The binder covered a helical, largely acidic face of a phage protein from unclassified Candidatus Gracilibacteria, where aspartates and glutamates lie among leucines, aromatic rings and a histidine. It was a 124-residue nanobody, numbered here sequentially along the chain, as is the target. Every structure and outcome below was computed, so effects on binding are informed guesses rather than measurements.

Target: MKEAELYTNYLSKLEEALVQENMDNIDYIVETLYTSGLSENDMDKIDDILHEATLFLEFGEEEYKETALDLITDFKN

Starting nanobody: QVQLQESGGGLVQAGGSLKLSCTASGLTFRRYEMGWFRQIARKKREFVASIGGYTGSTNYLDSVKGRFIISRDDAKNTLYLQMNSLKPEDTAVYYCAAGLYYRGITNEEDYAYWGQGTQVTVSS

In silico complex, binder last:
Amino acid sequence: MKEAELYTNYLSKLEEALVQENMDNIDYIVETLYTSGLSENDMDKIDDILHEATLFLEFGEEEYKETALDLITDFKN
Amino acid sequence: QVQLQESGGGLVQAGGSLKLSCTASGLTFRRYEMGWFRQIARKKREFVASIGGYTGSTNYLDSVKGRFIISRDDAKNTLYLQMNSLKPEDTAVYYCAAGLYYRGITNEEDYAYWGQGTQVTVSS
């Protein structure tokens, strides 16, 4: 239950929030995933996505958003 | 602009205690891993302790584990280092540092922002 359903749903919501530049929702999802108690293996799969999203939250540069979206796309494939 | 300001350094007898503080401005504090480093003379700065943004996970240099306690107060944008059972070997300039959170950073290259340092001198 925890692996595919938990963070796959949150990553899809993160993708939507990034496209919309909904900063409050990006912030909520990033914090939720960091604090959700995922295993080291599961965190290894998504930590680059979360880091780029956090860079976008902090600095607002379009490159961080686009990199986060590309990484989410790569994860889904 | 990001600023980190240390305070609380000083001279203390071996076996004594000291608490360092670091106030941060110009950043969203909870997104940052905060760390303490120390430096003797012109040597590389040595990692002492860190505390994660979001999770509050801590890391310690082995030689300070059990004697030093890192903590943070996100409401005050303030990082702390409680130093107990101090030894002459702990004598150094102590630096506050901040790096955007990315699971357990301990290398100084991962920290983008630095304070100016506060001297801690432990006499025998």
């Amino acid at each position: 239950m925890k692996e595919a359903e938990l963070y796959t749903n949150y990553l899809s919501k993160l993708e939507e929030a990034l496209v919309q530049e909904n900063m409050d929702n990006i912030d909520y999802i990033v914090e939720t995933l960091y604090t959700s108690g995922l295993s080291e293996n599961d965190m290894d799969k998504i930590d680059d996505i979360l880091h780029e999203a956090t860079l976008f939250l902090e600095f607002g540069e379009e490159e961080y958003k686009e990199t986060a979206l590309d990484l989410i796309t790569d994860f889904k494939n | 602009q990001v600023q980190l300001q240390e305070s609380g350094g000083g001279l203390v007898q071996a076996g004594g205690s000291l608490k360092l503080s670091c106030t941060a401005s110009g950043l969203t504090f909870r997104r940052y891993e905060m760390g303490w480093f120390r430096q003797i003379a012109r040597k590389k700065r040595e990692f002492v302790a860190s505390i994660g943004g979001y999770t509050g996970s801590t890391n310690y240099l082995d030689s300070v584990k059990g004697r030093f306690i890192i903590s943070r107060d996100d409401a005050k944008n303030t990082l702390y280092l409680q130093m107990n059972s101090l030894k002459p070997e702990d004598t150094a300039v102590y630096y506050c540092a901040a790096g955007l959170y990315y699971r357990g950073i301990t290398n100084e290259e991962d920290y983008a922002y630095w304070g100016q340092g506060t001297q801690v001198t432990v006499s025998s």

In the starting model, the binder's CDR1 reached target Asp27, Glu31 and Glu58, and its CDR2 rested on target Glu31 and Tyr34. CDR3 spanned the target's Glu40 to Glu58 stretch, with binder Arg103 salt-bridged to Glu40, Asp44 and Asp47. Each trial was made from, and compared with, the best design so far.

The first trial, p.Arg31Pro/p.Leu100Thr, was far inferior by the score. Binder Arg31 in CDR1 had formed salt bridges with target Asp27 and Glu58, while Leu100 in CDR3 had lain against target Thr54, Leu55 and Glu58. The variant could not be placed reliably, perhaps because both side chains had been shortened at once.

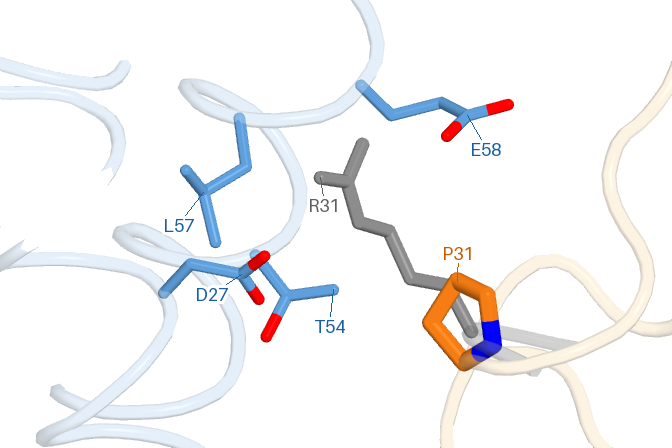
p.Arg31Pro overlaid on the earlier pose, with the old side chain gray, the new one orange, and target Asp27, Thr54, Leu57 and Glu58 blue. Throughout, dashed lines are the polar contacts of just the one model drawn; the text goes by what most predictions agree on, which may be fewer bonds.

p.Arg31Tyr/p.Tyr102Asn proved far superior and became the best design so far. Binder Tyr31 gave up the arginine's salt bridges and lay against target Thr54, Leu57 and Glu58, a patch that plausibly suits a flat ring. In CDR3, Asn102 touched target Tyr34 in place of Asp47, Asp48 and His51. This trial alone could not divide the credit.

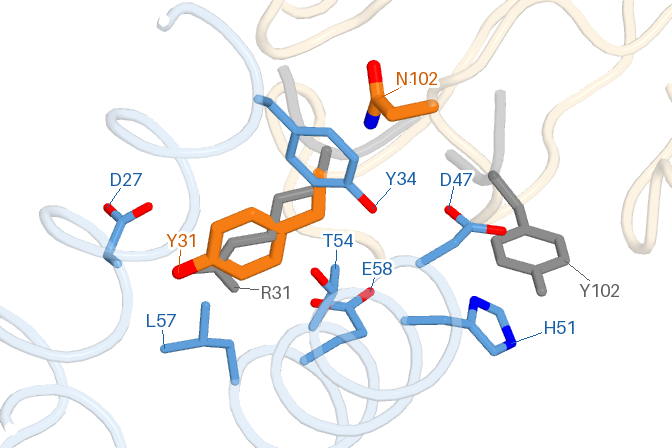
p.Arg31Tyr/p.Tyr102Asn with target Asp27, Tyr34, Asp47, His51, Thr54, Leu57 and Glu58.

Next, p.Leu100Ile scored as superior and was carried forward. The leucine had by then touched only target Thr54 and Phe59, whereas isoleucine also reached His51, Leu55 and Glu58. The two are equally large and hydrophobic, so branching nearer the backbone probably fitted this surface better.

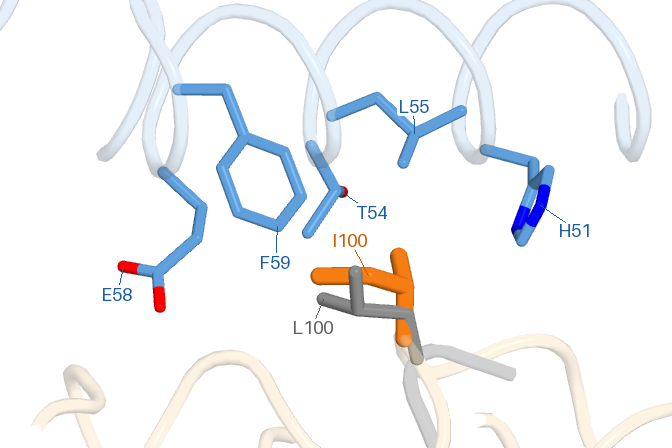
p.Leu100Ile with target His51, Thr54, Leu55, Glu58 and Phe59.

With p.Tyr31Trp/p.Tyr54Trp, the design was far inferior. Both rings kept their predecessors' packing, and a hydrogen bond to target Asp27 passed from binder position 54, in CDR2, to position 31. However, binder Thr28 lost its hydrogen bonds to target Glu58, and binder Arg30 its salt bridge to target Glu31. The added bulk may have displaced CDR1.

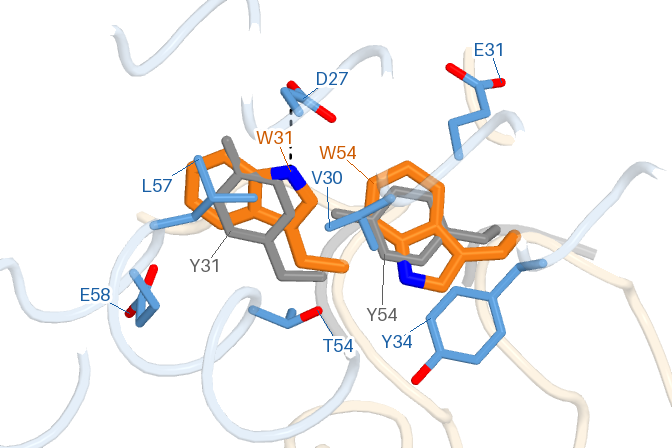
p.Tyr31Trp/p.Tyr54Trp with target Asp27, Val30, Glu31, Tyr34 and Glu58.

The single swap p.Tyr54Gln was inferior by the score. Binder Tyr54 had hydrogen-bonded to target Asp27 and covered Val30, Glu31 and Tyr34. Glutamine retained only Tyr34, suggesting that a flexible polar chain replaced the ring's broad surface poorly.

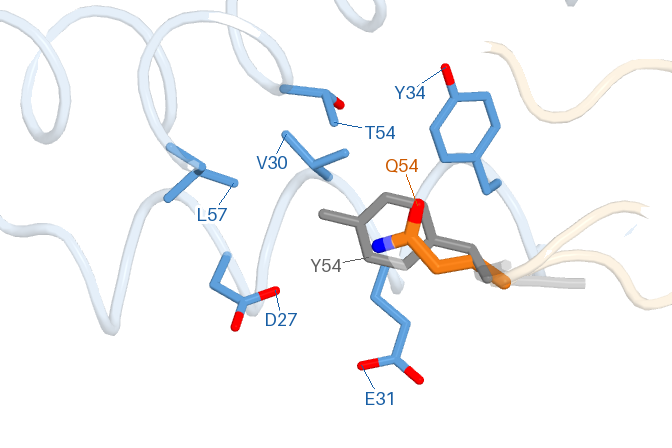
p.Tyr54Gln with target Asp27, Val30, Glu31 and Tyr34.

p.Tyr32Gln/p.Tyr54Asn came out far inferior. Besides the CDR2 ring, it removed binder Tyr32 in CDR1, which had both leaned on target Glu58 and hydrogen-bonded to it. No dependable pose emerged, so the small amides presumably failed to make up for the rings.

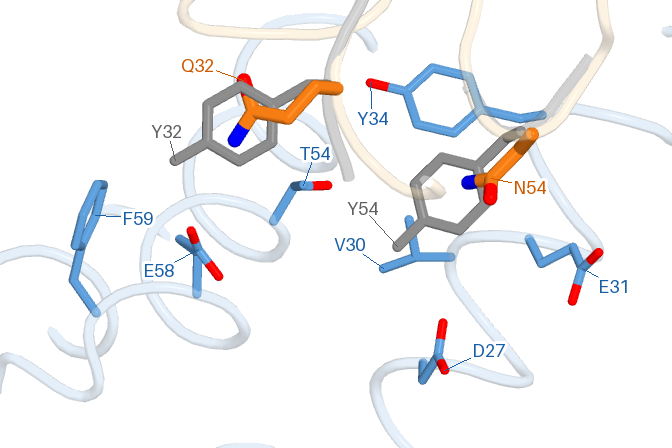
p.Tyr32Gln/p.Tyr54Asn on the earlier pose, with target Glu31, Tyr34, Glu58 and Phe59.

For p.Tyr54Ile, the score was inferior. Isoleucine stayed against target Glu31 and Tyr34 but missed Val30 and could not hydrogen-bond to Asp27. Hydrophobicity alone apparently did not match the tyrosine's shape and reach.

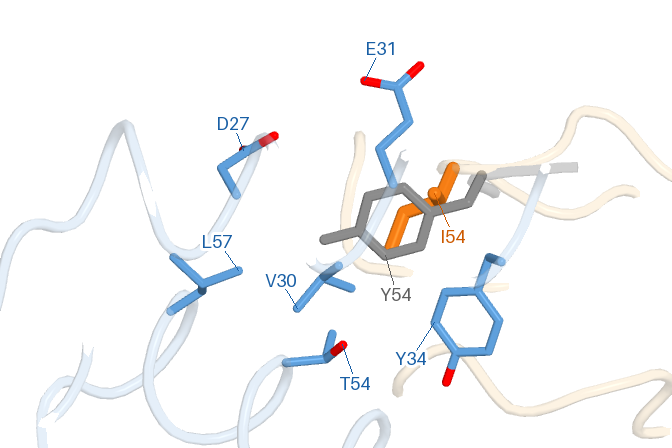
p.Tyr54Ile with target Asp27, Val30, Glu31 and Tyr34.

The trial of p.Tyr31Ser/p.Tyr32Lys gave a far inferior result. It removed both CDR1 rings from around target Leu57 and Glu58, and the binder's placement became uncertain. Lysine could in principle pair with glutamate, but charge did not appear to compensate for the lost packing.

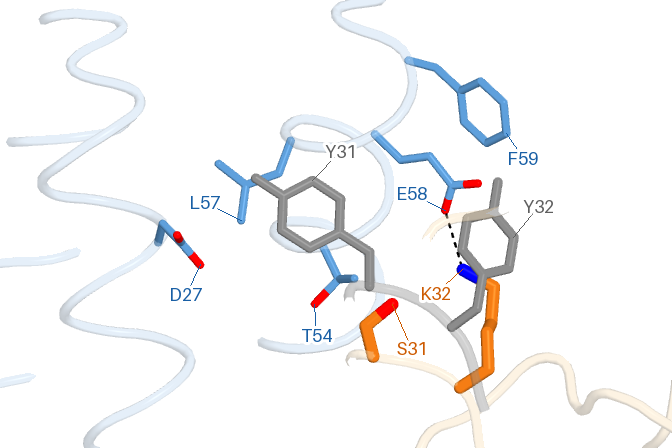
p.Tyr31Ser/p.Tyr32Lys with target Asp27, Thr54, Leu57, Glu58 and Phe59.

p.Tyr101Phe/p.Asn102Asp was about level by the score and was not kept. Binder Tyr101 had rested on target Tyr34, with a backbone hydrogen bond to His51, whereas phenylalanine only grazed Tyr34. Binder position 102 moved from target His51 to Tyr34, and Ile100 gained a backbone bond to His51, so the changes may have offset each other.

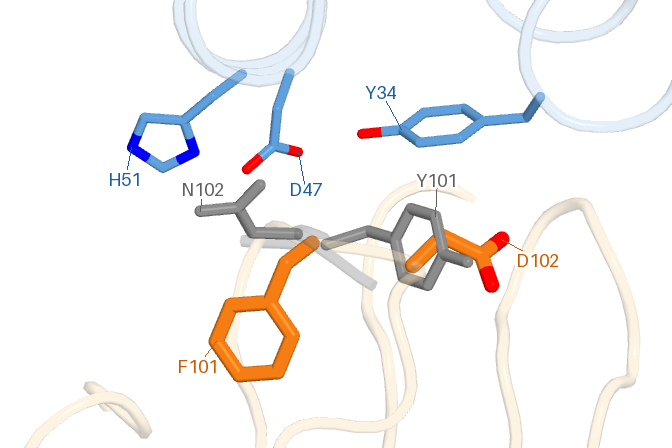
p.Tyr101Phe/p.Asn102Asp with target Tyr34, Asp47 and His51.

The score rated p.Thr28Tyr/p.Ile100Gln far inferior. Binder Thr28 had held target Glu58 through side-chain and backbone hydrogen bonds, and Ile100 had sat against target Leu55 and Phe59. The model found no convincing arrangement. Either a bulky ring replacing the small hydroxyl or an amide on that hydrophobic patch could have been responsible.

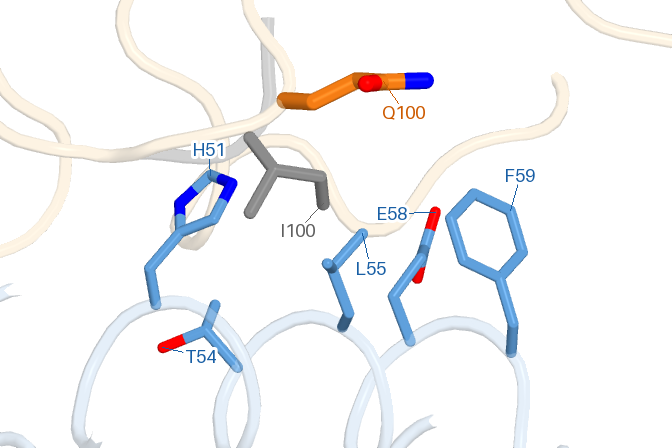
p.Ile100Gln overlaid on the earlier pose, with target His51, Thr54, Leu55, Glu58 and Phe59.

p.Gly53Pro/p.Asp110Ala was superior and took over as the best design so far. Neither position, in CDR2 and CDR3 respectively, touched the target consistently before or after. Binder Thr55 shifted from target Tyr34 to Thr35, Arg103 settled against target Asp47, and binder Tyr54 let go of target Asp27 and Val30. These contacts did not clearly explain the gain. Proline may have stiffened CDR2, or removing a negative charge may have eased repulsion from the acidic target.

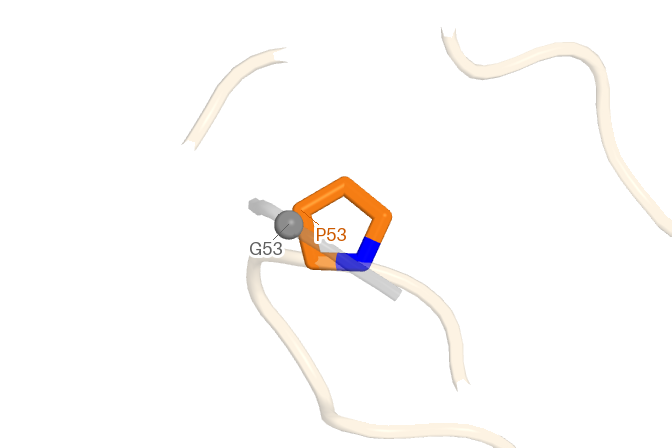
p.Gly53Pro, with no target residue near enough to draw.

Against that design, p.Tyr54Asn/p.Tyr101Val was far inferior. Binder Asn54 kept target Tyr34 but lost Glu31, and Val101 left Tyr34 and just brushed His51. Salt bridges from binder Arg30 to target Glu31 and from Arg103 to target Asp47 also disappeared. Removing both rings around target Tyr34 probably loosened the wider interface.

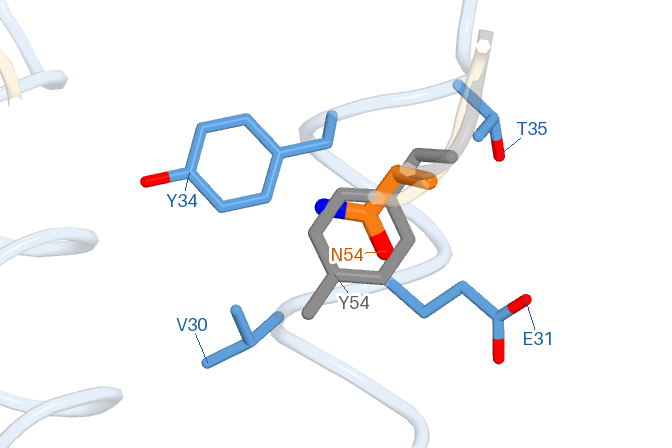
p.Tyr54Asn with target Val30, Glu31, Tyr34 and Thr35.

p.Tyr31Phe left the score essentially unchanged and was set aside. Phenylalanine covered target Asp27, Thr54, Leu57 and Glu58 just as tyrosine had, suggesting that the ring mattered more than the hydroxyl. Binder Arg30 lost its salt bridge to target Glu31 at no evident cost.

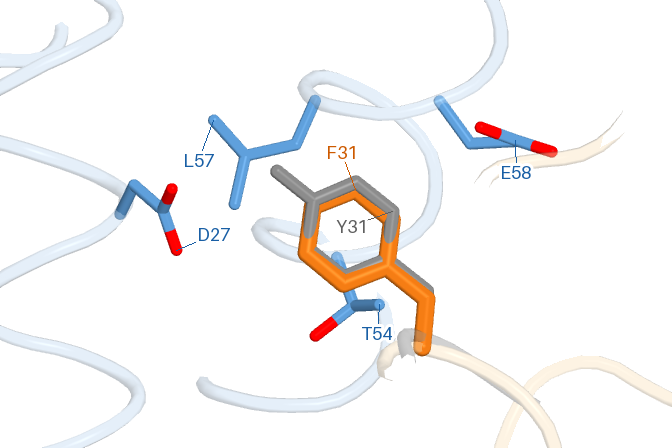
p.Tyr31Phe with target Asp27, Thr54, Leu57 and Glu58.

The reversion p.Asn102Tyr scored on a par with the best design so far, which stayed. Asparagine had touched only target His51, while tyrosine added Asp47 and a hydrogen bond to Asp48, without benefit. This pointed to p.Arg31Tyr as the likely source of the second trial's gain, although the background had since changed.

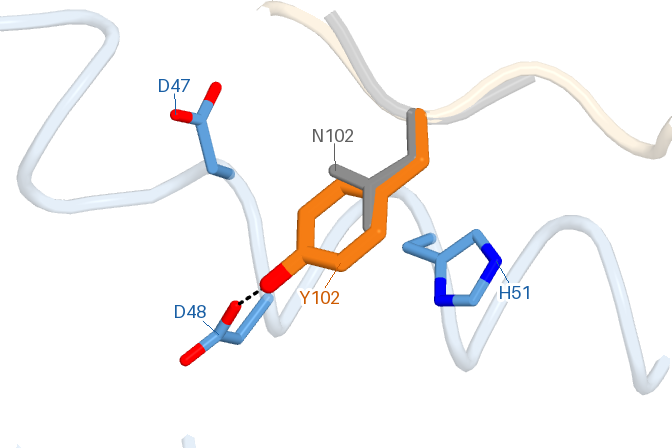
p.Asn102Tyr with target Asp47, Asp48 and His51.

On its own, p.Tyr32Trp was far inferior by the score. Tryptophan kept the packing and hydrogen bond with target Glu58 and added Phe59. Binder Ile100, however, lost contact with both, and binder Arg30 parted from target Glu31. The larger ring seemed to crowd Ile100 out of its site.

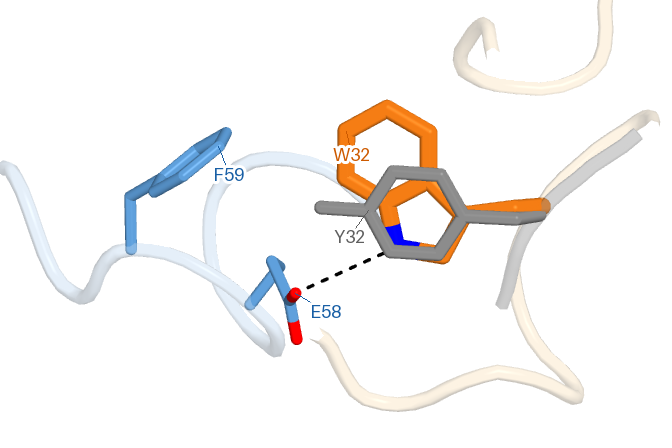
p.Tyr32Trp with target Glu58 and Phe59.

p.Arg30Tyr/p.Tyr101Trp turned out far inferior. Binder position 30 traded salt bridges with target Asp27 and Glu31 for a hydrogen bond to Asp27. Trp101 stayed on target Tyr34 and gained a backbone bond to His51. The lost positive charge was the likelier cause, but neither swap was tested alone.

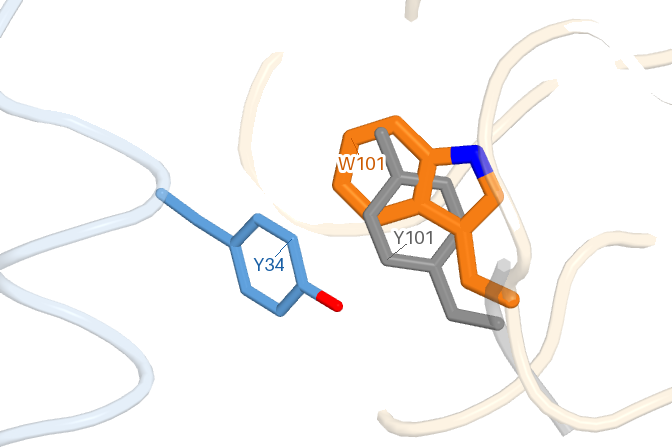
p.Tyr101Trp with target Tyr34.

For p.Tyr31Ala/p.Tyr32Pro, the result was far inferior. The CDR1 rings that had covered target Thr54, Leu57 and Glu58 were gone, along with Tyr32's hydrogen bond, and no trustworthy pose was obtained. Proline may also have distorted the loop.

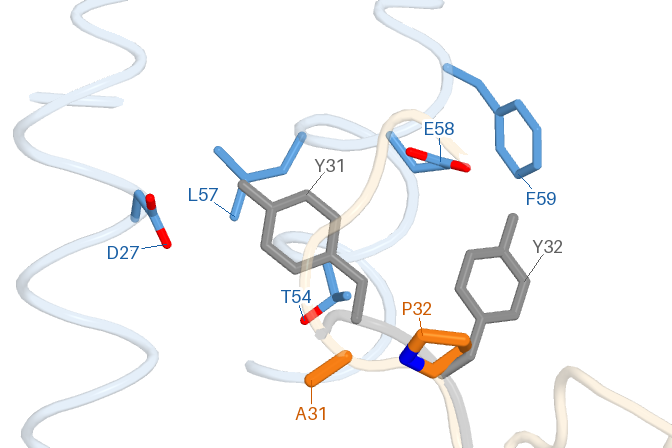
p.Tyr31Ala/p.Tyr32Pro on the earlier pose, with target Asp27, Thr54, Leu57, Glu58 and Phe59.

The best design overall carried p.Arg31Tyr/p.Gly53Pro/p.Leu100Ile/p.Tyr102Asn/p.Asp110Ala. It was far superior to the start by the score, with a confidently predicted interface.

Final nanobody: QVQLQESGGGLVQAGGSLKLSCTASGLTFRYYEMGWFRQIARKKREFVASIGPYTGSTNYLDSVKGRFIISRDDAKNTLYLQMNSLKPEDTAVYYCAAGIYNRGITNEEAYAYWGQGTQVTVSS

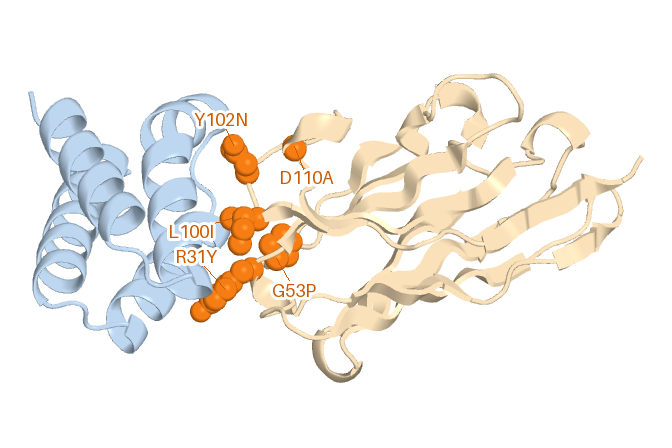
The final complex, with the target pale blue, the binder pale orange and the changed side chains as orange spheres.

For this target, the predictions favored close packing around its Thr54, Leu57, Glu58 and Phe59. On the binder, that meant tyrosine or phenylalanine at 31, tyrosine at 32 and isoleucine at 100, with Thr28 hydrogen-bonding to target Glu58. Target Glu31 and Tyr34 were best covered by tyrosine at binder position 54, with another ring at 101 beside Tyr34. Binder Arg30 and Arg103 supplied positive charge for the acidic clusters, though the first was only swapped in a pair and the second never. Position 102 was tolerant, and Pro53 with Ala110 helped as a pair without steady contacts of their own.

The predictions argued against tryptophan at binder position 32, glutamine or isoleucine at 54, and stripping away two interface rings together. Polar residues at 100 and tryptophan at 31, 54 or 101 appeared only in inferior double swaps, so they remained suspect without being individually ruled out.